Reading a nanobody interface on an HxlR family regulator

An aspartate on one of the target's helices sits at the centre of this site, touched by four residues of the nanobody's CDR2 loop. Around it lie a few hydrophobic side chains and a rim of charged ones. The target is an HxlR family transcriptional regulator from Bacteroidota, or possibly one domain of it.

Target sequence: MKKEDFLSATCSVTRALLVIGGKWSLRVIDEIGKEKKRYGELKKGIPQISEKMLIQELKLLTQNGILERKSYHEVPPRVEYSLTQLGLQTLPILDQIKVFGDDLLKTSANKM

Starting nanobody: EVQLLESGGGEVQPGGSLRLSCAASGFTFSKYAMSWYRQAPGKQREWVSVIYRYGFTQYAESVKGRFTISRDNAKNTLYLQMSSLRAEDTAVYYCAKGAKGTGVFPDYWGQGTLVTVKP

All structures and binding changes here are computed predictions, and none has been checked by experiment. Numbering runs sequentially along each chain and follows no antibody scheme. Mutations are always in the binder, and each step is compared with the reference, the best design so far.

Step 1. Binder V104, in CDR3, rests against target D102 and hydrogen bonds to it through the backbone. Is the V104A variant predicted to bind worse?

Result: No, far better, and it becomes the reference. A104 keeps the backbone bond and gives up the packing. Valine may be too bulky beside the aspartate, though the contacts alone do not explain so large a gain.

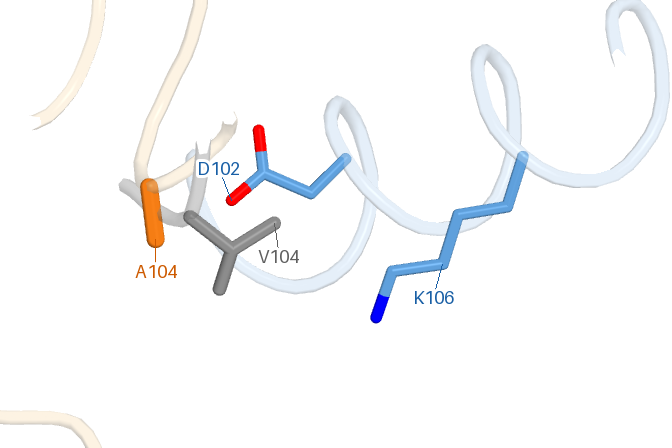
V104A with target D102 and K106, showing the old side chain in gray, the new one in orange and target residues in blue. Throughout, dashed lines are the polar contacts of just the one model drawn; some don't hold up in repeat predictions, and the text doesn't count them.

Step 2. Binder S30, in CDR1, only grazes target E35. Is the S30R variant expected to hold onto the target as well as before?

Result: Yes, about as well, and the reference stays. R30 packs against target E35 and forms a salt bridge with it, but binder K31 loses its bridge to target E31. One ion pair may simply replace another.

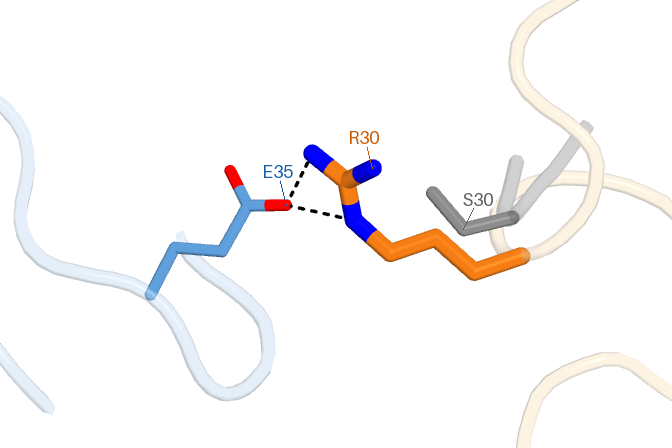
S30R with target E35.

Step 3. Binder F56, in CDR2, lies across target D95, Q96 and V99, with a backbone hydrogen bond to D95, the central aspartate. Is the predicted effect of F56Q on affinity enhancing, neutral or detrimental?

Result: Detrimental. Q56 keeps the contacts with D95 and Q96 and adds a hydrogen bond to Q96, but it no longer reaches V99. Binder K31 also loses its bridge to target E31. The new polar bond probably cannot repay the loss of a ring covering the valine.

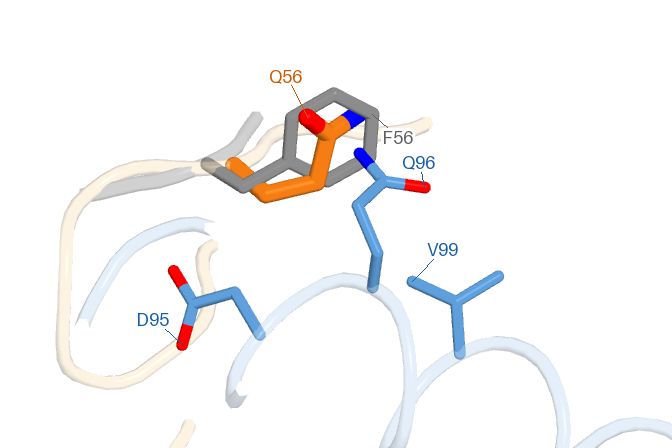
F56Q with target D95, Q96 and V99.

Step 4. Binder Y54, in CDR2, nestles against target G33, L91, L94 and D95. It hydrogen bonds to the side chain and backbone of target D30, while its own backbone bonds to D95. Is the Y54L variant predicted to bind worse?

Result: Yes, far worse. The variant cannot be placed reliably on the target, so its contacts are unknown. Leucine is hydrophobic, but it presumably lacks the reach and the hydroxyl needed to link the target's leucines with D30.

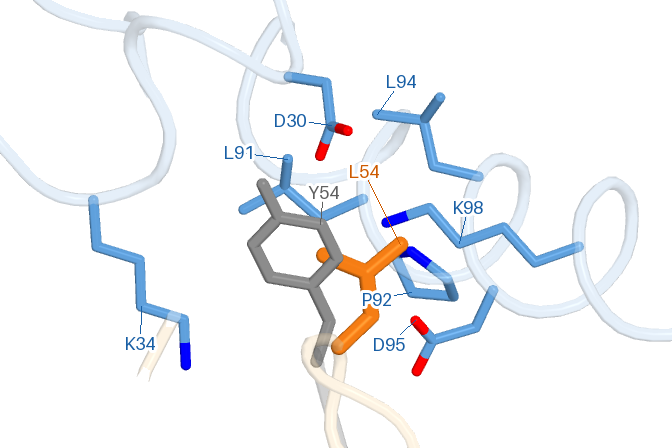
Y54L laid onto the reference pose, with target D30, K34, L91, P92, L94, D95 and K98.

Step 5. Binder Y54 spans the space between target D30 and D95, while Q58, also in CDR2, just brushes target V99. With Y54S and Q58I together, is the nanobody expected to hold on as well as before?

Result: No, its predicted hold is far weaker. No trustworthy arrangement of the complex emerges, and this step alone cannot divide the blame between the two mutations.

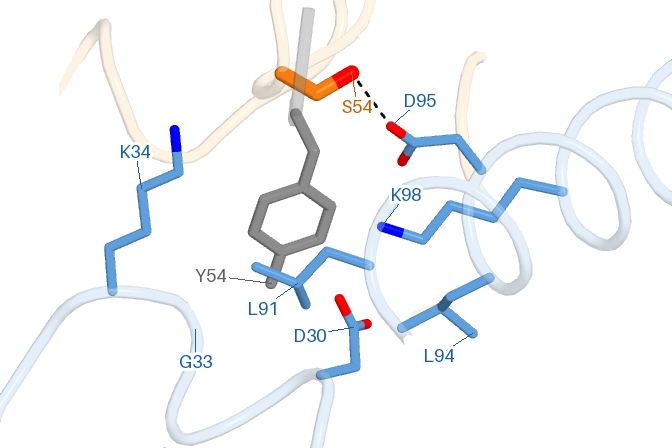
Y54S with target D30, G33, K34, L91, L94, D95 and K98.

Step 6. Now Y54S comes alone, replacing the ring that lies against target L91 and L94. How would you classify its computed effect on affinity: enhancing, neutral or detrimental?

Result: Strongly detrimental, again with an uncertain pose. Y54S is therefore enough to cause a large loss without Q58I. Serine has a hydroxyl, but probably holds it too near the backbone to stand in for tyrosine's, and it offers little surface for packing.

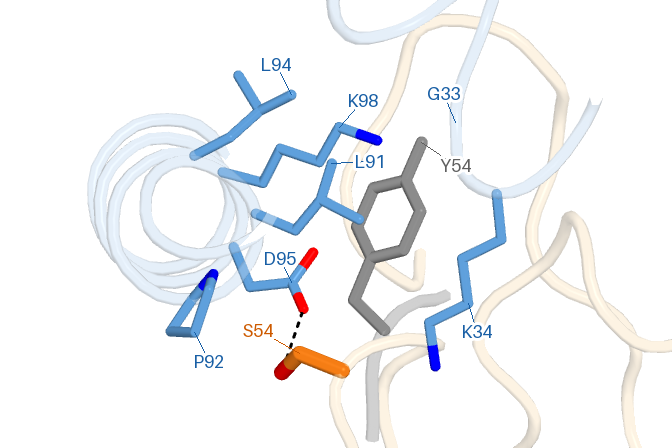
Y54S with target G33, K34, L91, P92, L94, D95 and K98.

Step 7. Two of binder Y54's partners, target D30 and D95, are acidic. Is the positively charged Y54K variant predicted to bind worse?

Result: Yes, far worse, with no dependable picture of its contacts. Nearby acids do not guarantee a home for a positive charge. A flexible lysine likely makes a poor substitute for a flat ring against the target's leucines.

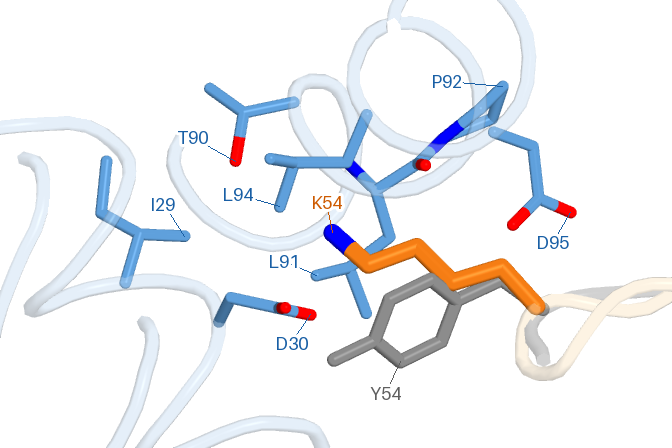
Y54K laid onto the reference pose, with target I29, D30, T90, L91, P92, L94 and D95.

Step 8. Binder Q58 makes only glancing contact with target V99. Is the Q58R variant expected to hold onto the target as well as before?

Result: Yes, and even better, so Q58R joins V104A in the reference. R58 packs against V99 and forms a salt bridge with target D103. Arginine's long stem and charged tip seem to suit this pair, enough to outweigh the like charge of nearby target K106 and the loss of binder K31's bridge to target E31.

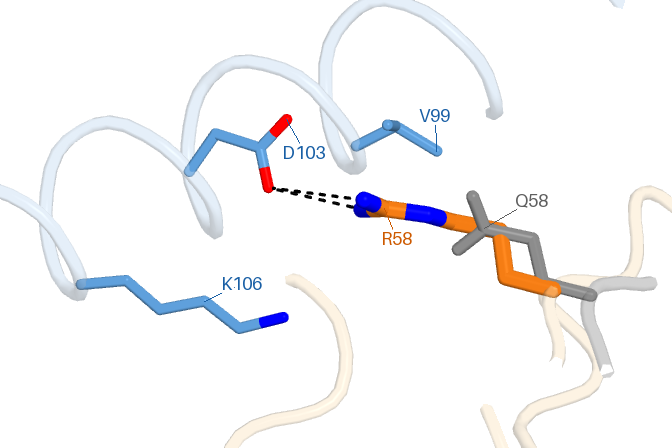
Q58R with target V99, D103 and K106.

Step 9. Binder G103, in CDR3, lightly touches target K98 and D102. Is G103K enhancing, neutral or detrimental for predicted affinity?

Result: Detrimental. K103 gains packing against target L105, so the new contact does not explain the loss. The loop may need glycine's backbone freedom or small size.

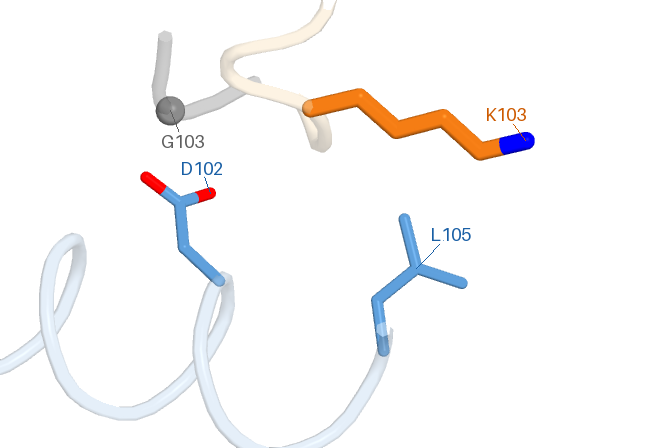
G103K with target D102 and L105, the old binder laid onto the new pose.

Step 10. Binder K31, in CDR1, now sits near the like charge of target K37, and binder G98, in CDR3, has no lasting contact with the target. Is a variant with both K31R and G98M predicted to bind worse?

Result: No, better, and both mutations enter the reference. R31 forms a salt bridge with target E35 while remaining near K37, and M98 finds no regular partner. Other CDR3 contacts shift. Binder K100 gains a bridge to target E31 and a hydrogen bond to the backbone of target G45, and binder T102 bonds to target D102 as binder A104 loses its backbone bond there. These new links plausibly account for the gain, but neither mutation can be credited alone.

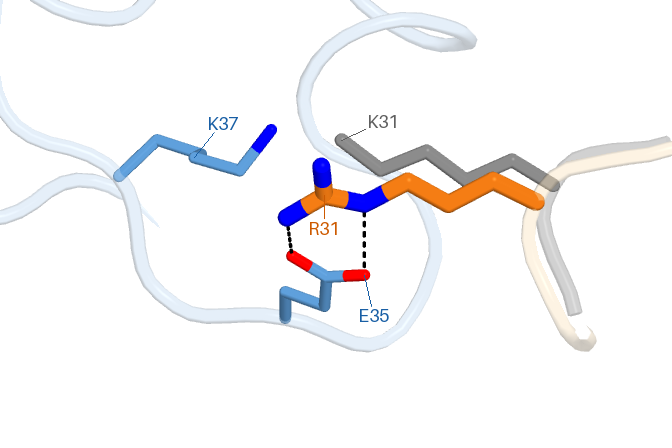
K31R with target E35 and K37.

Step 11. Binder R53, in CDR2, forms a salt bridge with target D30 and hydrogen bonds to its backbone. Should we expect the R53K variant to hold on as well as before?

Result: Yes, about as well in the prediction, and the reference keeps R53. Lysine makes both interactions, although it lies near the like charge of target K98. Either long, positive side chain appears to serve.

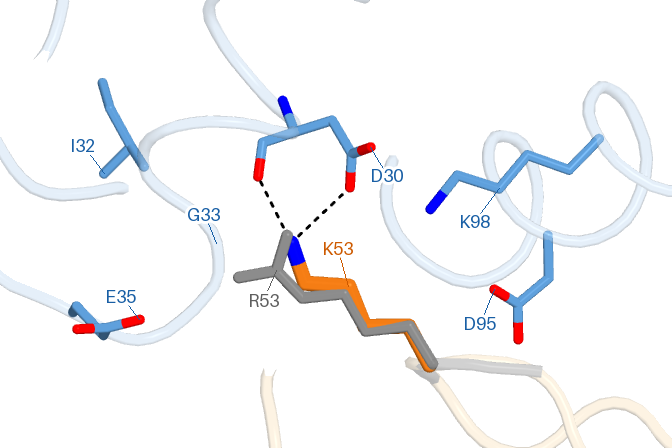
R53K with target D30, I32, G33, E35, D95 and K98.

Step 12. In this reference, binder Y54 still hydrogen bonds to target D30 and D95 and lies against L91, L94 and D95. Is the modelled effect of Y54R on affinity enhancing, neutral or detrimental?

Result: Strongly detrimental, and the complex cannot be modelled with confidence. Arginine has length, a flat end and hydrogen bond donors, yet it fails as leucine, serine and lysine do. The likely need is tyrosine's combination of an uncharged ring and a polar tip.

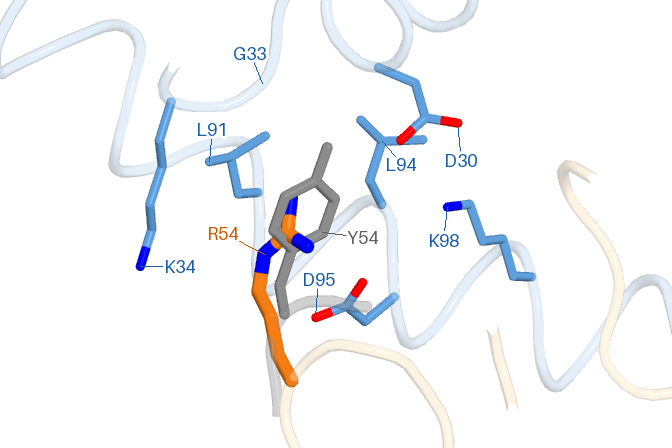
Y54R with target D30, G33, K34, L91, L94, D95 and K98.

Step 13. Binder R31 pairs with target E35 but also lies near the positive target K37. Is the uncharged R31Q variant predicted to bind worse?

Result: Yes, worse. Q31 makes a hydrogen bond to E35 in place of the salt bridge. Attraction to the glutamate seems to be worth more than relief from the lysine.

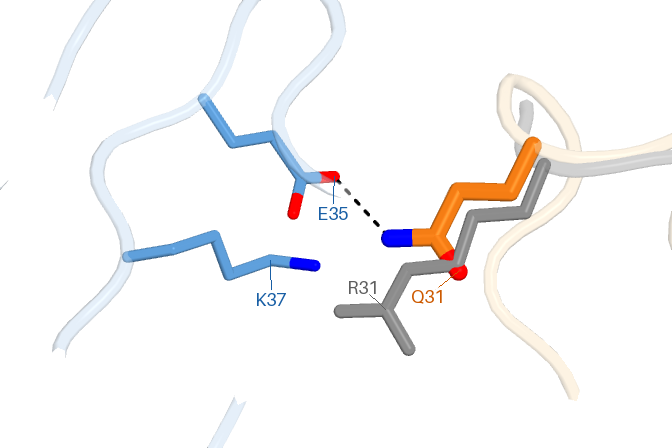
R31Q with target E35 and K37.

Step 14. Binder M98 makes no consistent contact with the target. Is the M98L variant expected to keep an equally good hold?

Result: Yes, much the same, and M98 stays in the reference. Leucine has no stable target partner either, which suggests that methionine itself is not essential. Whether either is better than the original glycine remains open.

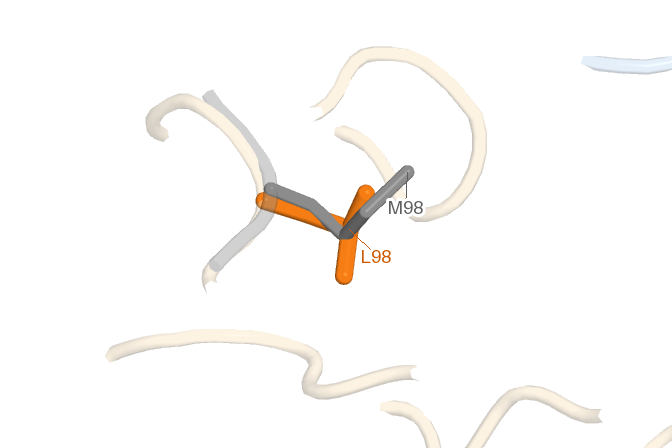
M98L, with no target residue close enough to be drawn.

Step 15. Binder R58 leans on target V99 and bridges to target D103, close to K106. Would you call the predicted effect of R58W on affinity enhancing, neutral or detrimental?

Result: Detrimental. Tryptophan loses the salt bridge and, for all its hydrophobic surface, settles on neither V99 nor any other target residue. Together with step 8, this suggests that the position rewards flexible reach and positive charge more than bulk.

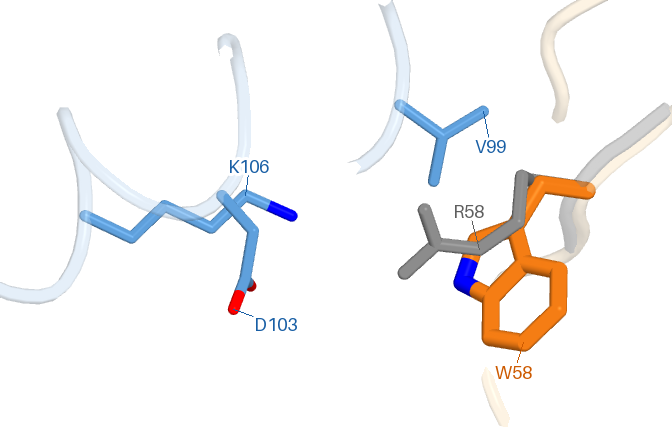
R58W with target V99, D103 and K106.

Step 16. Binder Y52, in CDR2, covers target D95, K98 and V99 and hydrogen bonds to D102, while binder R58 engages target V99 and D103. Is a variant with Y52H and R58N predicted to bind worse?

Result: Yes, far worse, and its placement on the target is unreliable. Both side chains are shorter, so they may give up packing and polar links along the same helix. The share due to each mutation is unknown.

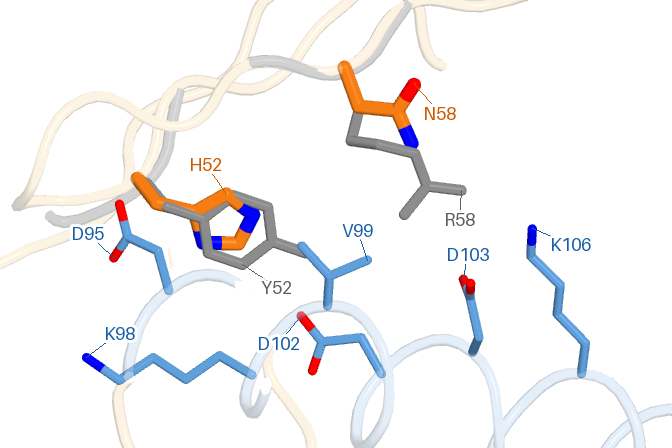
Y52H and R58N laid onto the reference pose, with target D95, K98, V99, D102, D103 and K106.

The best design in the series is the reference from step 10. It carries K31R, Q58R, G98M and V104A, has a confidently modelled interface, and is predicted to bind far better than the starting nanobody.

Final nanobody: EVQLLESGGGEVQPGGSLRLSCAASGFTFSRYAMSWYRQAPGKQREWVSVIYRYGFTRYAESVKGRFTISRDNAKNTLYLQMSSLRAEDTAVYYCAKMAKGTGAFPDYWGQGTLVTVKP

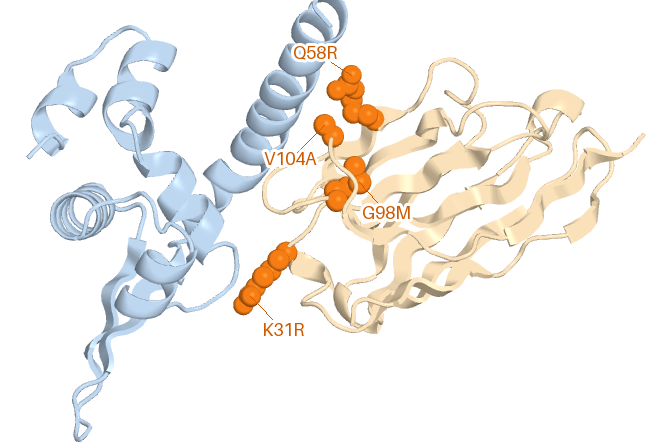
The whole final complex, with the target in pale blue, the binder in pale orange and the side chains that differ from the start as orange spheres.

What does this target want from a binder? The predictions favor an aromatic core in CDR2, gathered around target D95. The clearest preference is for tyrosine at binder position 54, linking target D30 with L91 and L94. Phenylalanine is favored over glutamine at binder position 56, where it covers target V99. Binder Y52 also looks worth keeping, although it is never changed alone.

Around that core, the predictions favor long, positive side chains facing the target's acids: arginine at binder position 31 for E35, arginine at 58 for D103, and arginine or lysine at 53 for D30. Where CDR3 meets target D102, they favor small residues, with glycine at binder position 103 and alanine at 104. Binder position 98 accepts methionine or leucine.

The changes to avoid, by these predictions, are trading the core rings for non-aromatic side chains, removing the charge at binder position 31 or 58, and adding bulk at 103 or 104. A new contact is not enough by itself, as arginine at binder position 30 shows, so weigh each one against what the rest of the interface gives up.